# Mutational analysis of a nanobody against a helix-turn-helix domain protein

The target is a helix-turn-helix domain protein from Nitrobacteraceae.

Target sequence: MLNPLGKALRKLRIDRGWLLKDMAQGIGVATSFLSGIETGRKAVPAGFVEKIAVWAHLDRGELEELLKAAAKSQREFKITVRSDFSDGDREAAALLARFGELPREKRDSLHLLLKKTFE

Starting nanobody, numbered sequentially along the chain: QVQLQESGGGLVQPGGSLRLSCAASGSTVSGNNVGWYRQAPGKQREPVAISTSSGDTYYAEPVKGRFTISRDNAQNKVYLQMNSLKPEDTAVYYCWLYRPVSGESSWGQGTQVTVSS

Backbone model:
């Protein structure tokens, strides 16, 4: 079953007349690795969509579609503690890393607050 | 809002060099993906060089070995050093920034590069 990135990449290949192996060869990965990315069995590597963008000559719309799809296919997000972080900033990062431990209603409340904060 | 301002384009002879600059505001260059696209007359906008937040760089085949993308996180700028320029490099060059947090891309207005004798 294809994840969002896998669906977007399949659509791209159909539009361009490519097979899975053509794309895998073009970006220098094994066919099984590309398939694993598209099904969610392997994590999406940093820079993966960008590598495809350069190889495939993606236009603006194609690039933006794949980047959004890759974001939806991510299974891990990292919070890096920068040198300018206060003790409070460090604590906030550590608490956010425990987001998955929250019950659903608290996750929903926090999601709304975070979304509003970053708007 | 994110704003990108390109500069450094112009007319140059074949074999010459130019350095394009892109000043970002409303977002940091640090932590984001940035790059350069170009559009020649009658063609679609195409990627030239991309720098990811992880430090990887990718170059379109026609420019490999001649162009170098770089960042100055302190000044919040992105650069494209273009050496050994060819008439085929003639295009409008666009700065691009992608913010993974919002899922949004931003584009500059473009700067014209013309390579002609």
């Amino acid at each position: 079953m294809l994840n969002p990135l896998g669906k977007a990449l399949r659509k791209l290949r159909i539009d361009r007349g490519w097979l899975l192996k053509d794309m895998a060869q073009g970006i220098g990965v094994a066919t099984s690795f590309l398939s694993g990315i598209e099904t969610g069995r392997k994590a999406v590597p940093a820079g993966f969509v960008e590598k495809i963008a350069v190889w495939a000559h993606l236009d603006r719309g194609e690039l933006e579609e794949l980047l959004k799809a890759a974001a939806k296919s991510q299974r891990e997000f990292k919070i890096t503690v920068r040198s300018d972080f206060s003790d409070g900033d460090r604590e906030a990062a550590a608490l956010l890393a425990r987001f998955g431990e929250l019950p659903r209603e608290k996750r929903d409340s926090l999601h709304l607050l975070l979304k509003k904060t970053f708007e | 809002q994110v704003q990108l301002q390109e500069s450094g384009g112009g007319l140059v002879q074949p074999g010459g060099s130019l350095r394009l600059s892109c000043a970002a505001s409303g977002s940091t260059v640090s932590g984001n993906n940035v790059g350069w696209y170009r559009q020649a007359p009658g063609k679609q906008r195409e990627p030239v060089a991309i720098s990811t937040s992880s430090g990887d760089t990718y170059y379109a085949e026609p420019v490999k070995g001649r162009f170098t993308i770089s960042r100055d996180n302190a000044q919040n700028k992105v650069y494209l050093q273009m050496n050994s320029l060819k008439p085929e490099d003639t295009a409008v060059y666009y700065c691009w920034l992608y913010r993974p947090v919002s899922g949004e891309s931003s584009w500059g207005q473009g700067t014209q590069v013309t390579v002609s004798s």

All structures and binding effects described here are model predictions, and experiments might show otherwise.

## CDR2 and CDR3 against the target helices

T52A, in CDR2, is predicted to leave the binder about as potent as the starting design, which serves as the initial reference. Binder T52 rests against target E50, whereas the smaller alanine only grazes target G47. The threonine contact therefore seems dispensable, and the reference is unchanged.

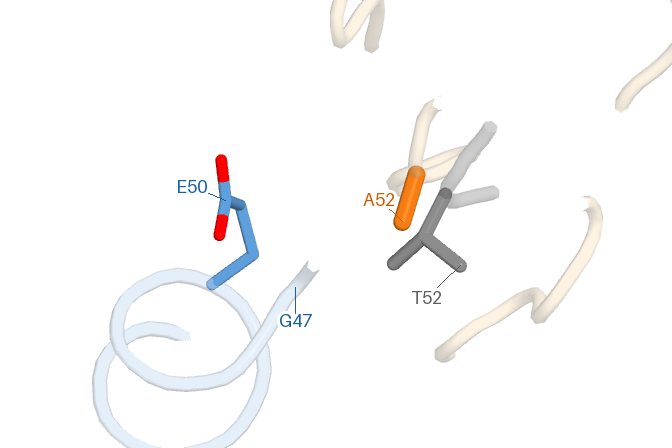
T52A with target G47 and E50, showing the old side chain in gray, the new one in orange and target residues in blue. Each close-up shows one of several predicted models, with close polar atoms joined by dashes; the text goes by what most predictions agree on, which may be fewer bonds.

According to the model, Y59L with V101T likely has no effect on binding. Binder position 59 brushes target V54 with either side chain, and position 101 has no stable partner in either design. Elsewhere, binder T52 shifts from target E50 to G47, while binder W96 picks up target E50. Neither mutation is kept.

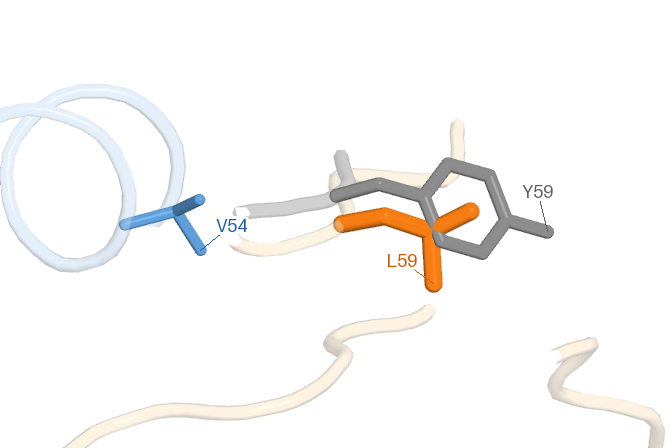
Y59L beside target V54.

S105Y versus the reference is a tie in predicted binding. Binder S105, in CDR3, lies against target E64. Tyrosine preserves that contact and also packs against and hydrogen bonds to target K68, while binder T52 again moves from target E50 to G47. The added interactions bring no evident benefit, perhaps because a flexible lysine is equally well served by water, and serine stays.

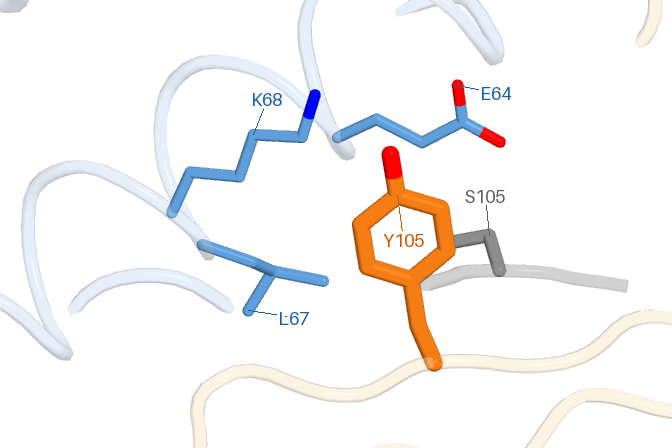
S105Y with target E64, L67 and K68.

The Y98M/G103H mutant looks, in the model, like a worse binder than the reference. In the reference, binder Y98 lies on target L67 and binder G103 skims target K68. The mutant cannot be placed with confidence, so its contacts are unknown. Losing an aromatic ring over the leucine or adding bulk at a loop glycine could each be responsible, and both mutations are dropped.

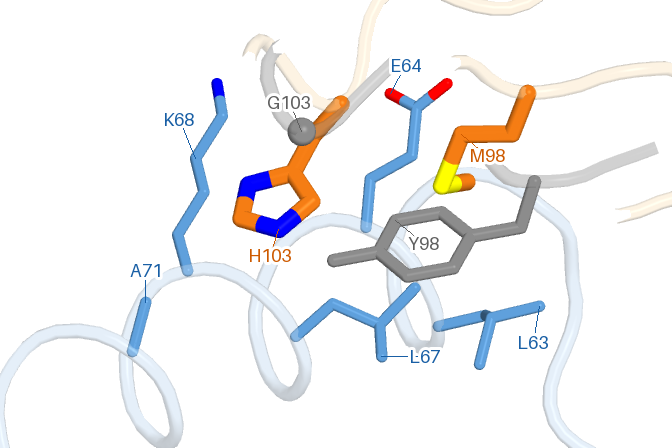
Y98M and G103H with target L63, E64, L67, K68 and A71.

Relative to the reference, T52V with Y58E is expected to bind about the same. Valine keeps the threonine's contact with target E50 and adds G47. Binder Y58 spans target E50, K51 and V54, and glutamate retains the latter two, while binder W96 gains target E50. A negative charge near target K51 may offset the lost ring, but the pair is not adopted.

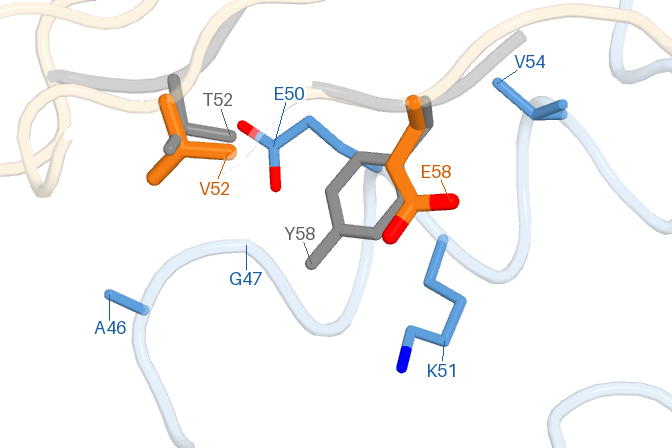
Y58E and T52V with target A46, G47, E50, K51 and V54.

S105W may render the binder less potent than the reference, according to the prediction. The serine contacts target E64, but no reliable binding mode emerges for the tryptophan mutant. Since tyrosine is tolerated here, an aromatic ring as such is unlikely to be the problem, although the wider indole may be too much for the site. The mutation is discarded.

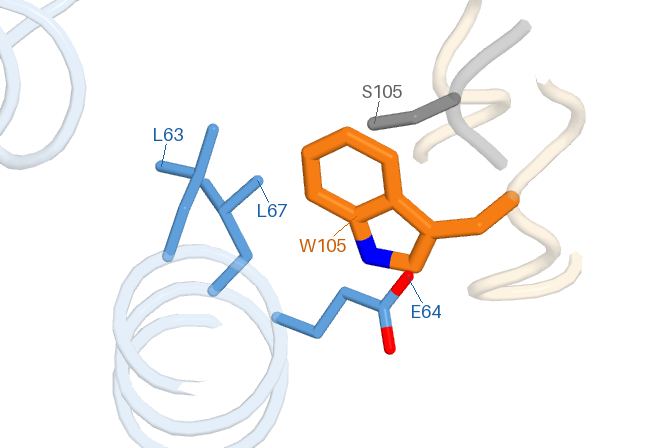
S105W with target L63, E64 and L67.

The model indicates that D56Y likely diminishes binding. Binder D56, in CDR2, has no persistent contact with the target, and the placement of the mutant is uncertain, so the contacts do not explain the loss. Aspartate is retained.

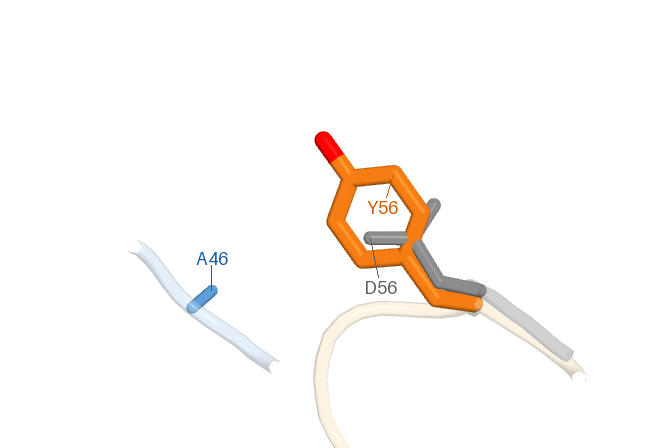
D56Y near target A46.

Y58D with Y98F versus the reference gives a large predicted advantage to the reference. The two binder tyrosines serve different patches, Y58 covering target E50, K51 and V54, and Y98 covering target L67. The mutant has no dependable modelled complex. A short acidic side chain near target E50 could be unfavorable, as could removal of the hydroxyl at binder position 98, but the effects cannot be separated. Neither change is carried forward.

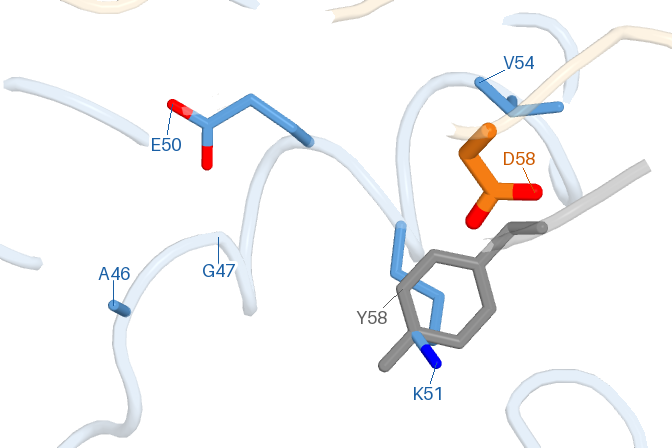
Y58D with target A46, G47, E50, K51 and V54.

## CDR1 and the surroundings of target E50

The N33Q/S54G mutant is computed to be neither a better nor a worse binder than the reference. Glutamine preserves the hydrogen bond from binder N33 to target E50, as suits another amide, and glycine gives up only a glancing contact with target A46. Binder E46 gains a hydrogen bond to target H57, and binder V101 meets target F118. The reference nonetheless stands.

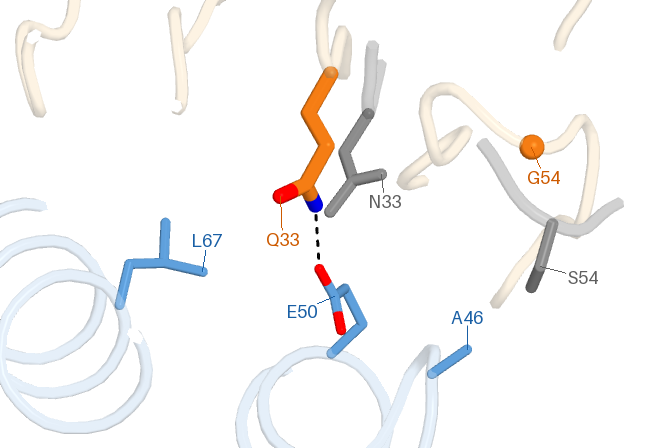
N33Q and S54G with target A46, E50 and L67.

Relative to the reference, N33T with Y98Q is predicted to bind far worse. The pair replaces both the amide that bonds to target E50 and the ring that covers target L67, and the model finds no trustworthy arrangement for the complex. Polar glutamine is plausibly a poor partner for leucine, although this mutant alone cannot assign the loss to either position. The pair is rejected.

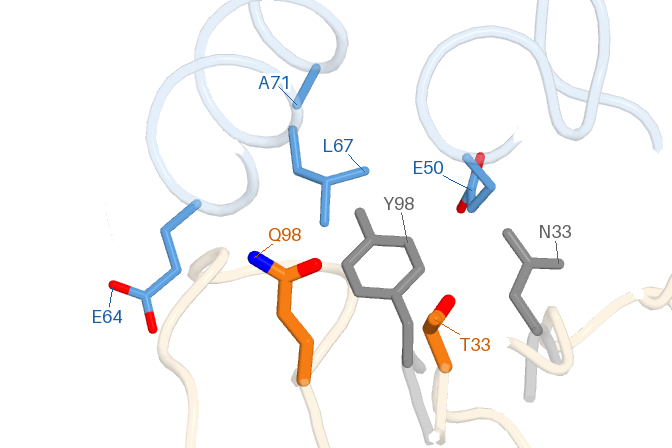
Y98Q and N33T with target E50, E64, L67 and A71.

Y58Q with Y59S may leave the binder as potent as the reference, by the model's estimate. Of the tyrosine's contacts with target E50, K51 and V54, binder Q58 keeps only V54, which binder position 59 still touches lightly. Neighbors may compensate, since binder N33 now packs against target E50 and binder D56 against target K51. Binder T52 exchanges target E50 for G47. Both tyrosines remain in the reference.

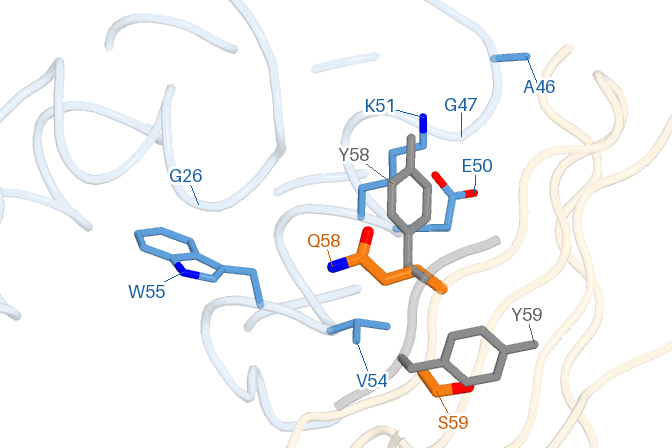
Y58Q and Y59S with target residues including G47, E50, K51, V54 and W55.

From the prediction, D56V likely has no effect on binding. Neither aspartate nor valine engages the target steadily, and packing against target E50 passes from binder T52 to binder W96. The negative charge thus appears unnecessary, which suggests that the D56Y result has more to do with tyrosine's size or shape. Valine is not adopted.

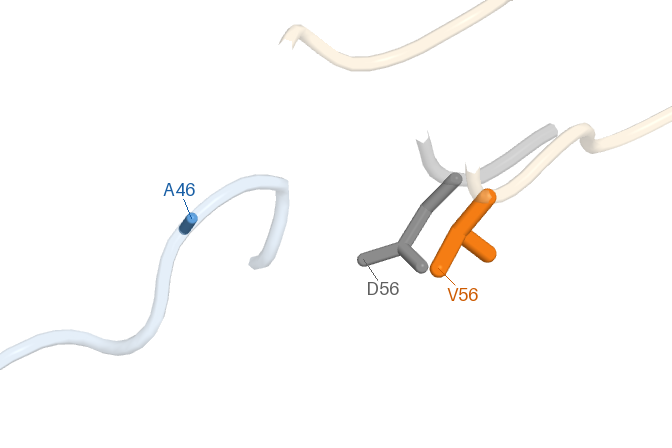
D56V near target A46.

N33T alone versus the reference gives the predicted advantage to the mutant. Threonine loses the asparagine's hydrogen bond to target E50 and only just reaches that residue. Binder W107 also loses its hydrogen bond to target E64, while binder V101 settles against target F118. These contacts do not readily explain the gain, since the F118 contact also appears in the neutral N33Q/S54G mutant. The result does point to Y98Q as the likely liability in the earlier pair. The N33T mutant becomes the reference.

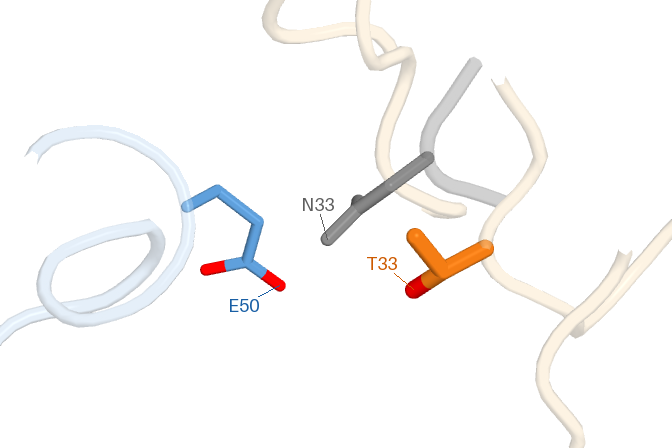
N33T beside target E50.

## Loop positions at the periphery

The G26N mutant looks neither better nor worse than the new reference in modelled binding. Binder position 26, in CDR1, makes no lasting target contact as glycine or as asparagine, consistent with a site outside the interface. Glycine stays.

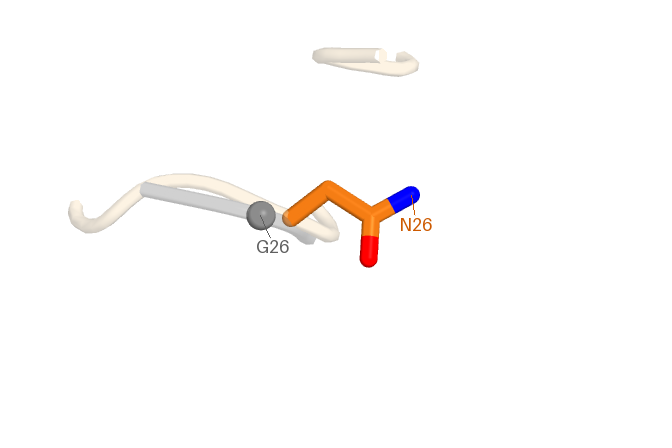
G26N, with no target residue close enough to be drawn.

Relative to the reference, V101T is expected to bind the same. Binder V101 lies against target F118, and threonine, similar in shape but more polar, does not sustain that contact. Its loss at no apparent cost further suggests that F118 is not the source of the N33T gain. Valine is retained.

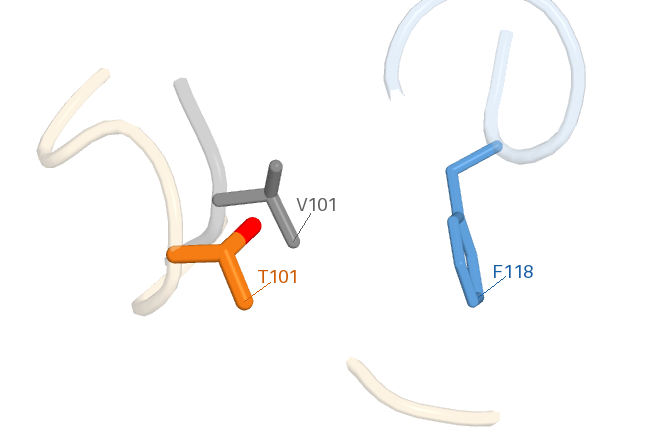
V101T with target F118.

## CDR3 along target R60 to K68, and the CDR2 patch

By the model's account, G103Q with S105G likely enhances binding. In the reference, binder G103 and S105 make only marginal contact with target K68 and E64, respectively. Glutamine now packs against target K68, and the backbone of binder G105 hydrogen bonds to target R60. Binder W96 gains packing on target R60 and a hydrogen bond to target E64, while binder Y37 moves from target L63 to R60. Relocating the glycine may let CDR3 fit the helix more closely, though neither mutation can be credited alone. Both join N33T in the reference.

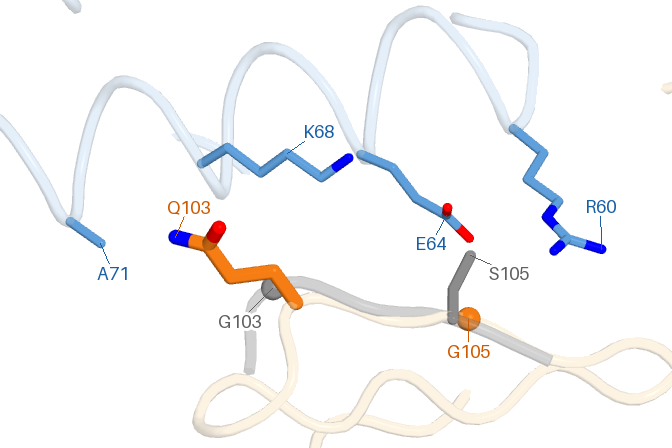
S105G and G103Q with target R60, E64, K68 and A71.

Y58S with Q103E versus this reference is a computed tie. Binder Y58 here covers target G47, E50, K51 and V54, whereas serine reaches only E50 and V54, and binder D56 gains target A46. Glutamate contacts target K68 as glutamine does, with no net benefit evident from the complementary charge, although opposing effects of the two mutations could cancel. Neither is kept.

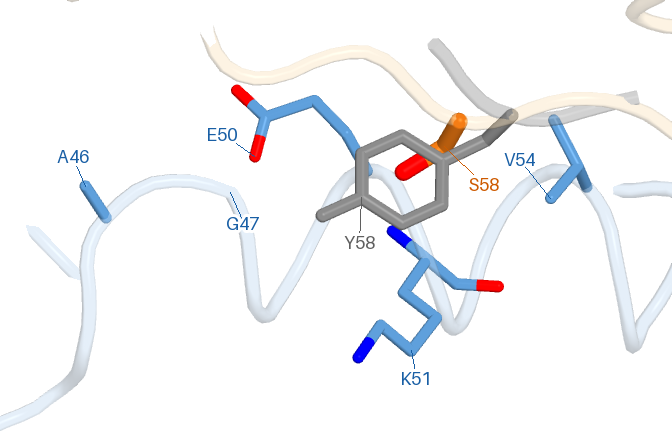
Y58S with target A46, G47, E50, K51 and V54.

The T52I/Y98W mutant looks like a better binder than the reference in the prediction. Where threonine contacts only target E50, isoleucine also reaches A46 and G47. Tryptophan keeps the contacts that binder Y98 makes with target E64 and L67 in this background and extends to K68. Binder Y37 regains target L63, and binder W96 leaves target R60. Both larger side chains plausibly bury more surface, but their contributions are not isolated. Both mutations are kept.

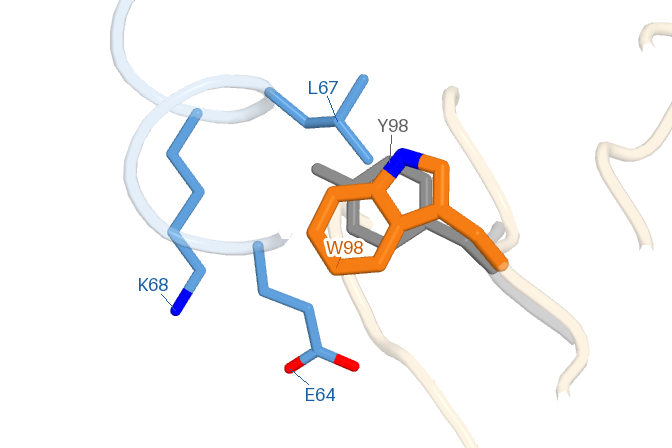
Y98W with target E64, L67 and K68.

## The interface as a whole

The best design carries N33T, T52I, Y98W, G103Q and S105G. It is predicted to bind far better than the starting nanobody, and its interface is modelled with confidence.

Final sequence: QVQLQESGGGLVQPGGSLRLSCAASGSTVSGNTVGWYRQAPGKQREPVAISISSGDTYYAEPVKGRFTISRDNAQNKVYLQMNSLKPEDTAVYYCWLWRPVSQEGSWGQGTQVTVSS

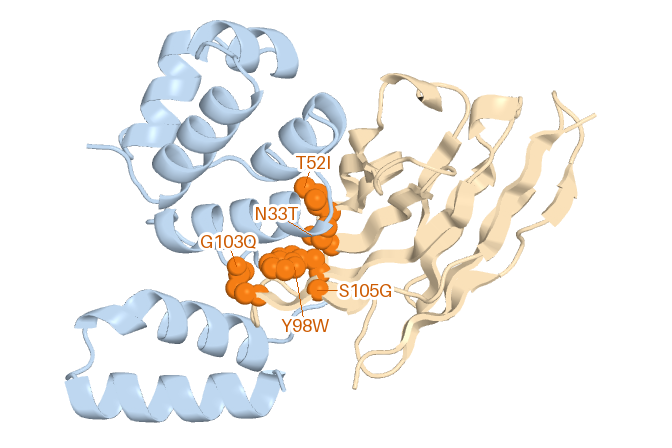
The final complex, with the target in pale blue, the binder in pale orange and side chains that differ from the start as orange spheres.

The predictions favor a binder that covers the target helix from R60 to K68 with aromatic side chains. Binder Y37, W96 and W98 between them cover the hydrophobic target residues L63 and L67, and binder W107 lies on target R60. The charged residues of this helix also meet neutral polar partners: target E64 bonds to binder W96, target R60 bonds to the backbone of binder G105, and target K68 lies against binder Q103. Tryptophan at 98, glutamine at 103 and glycine at 105 are the favored binder residues, each supported only as part of a pair.

On the second patch, target A46 to V54, the favored design presents binder P47, I50, I52 and Y58, with binder E46 bonding to nearby target H57. This side appears more forgiving, since binder position 52 accepts alanine and position 58 accepts glutamate, glutamine or serine in paired mutants. At binder position 33, threonine is favored over an amide, despite the lost hydrogen bond.

The predictions argue against tryptophan at binder position 105 and tyrosine at 56. They also disfavor nonaromatic residues at 98 and the Y58D/Y98F combination, although that evidence comes from double mutants. Extra contacts alone do not ensure a gain: the preferred binder combines broad aromatic coverage of the target leucines with hydrophobic packing from CDR2 and small side chains at positions 33 and 105.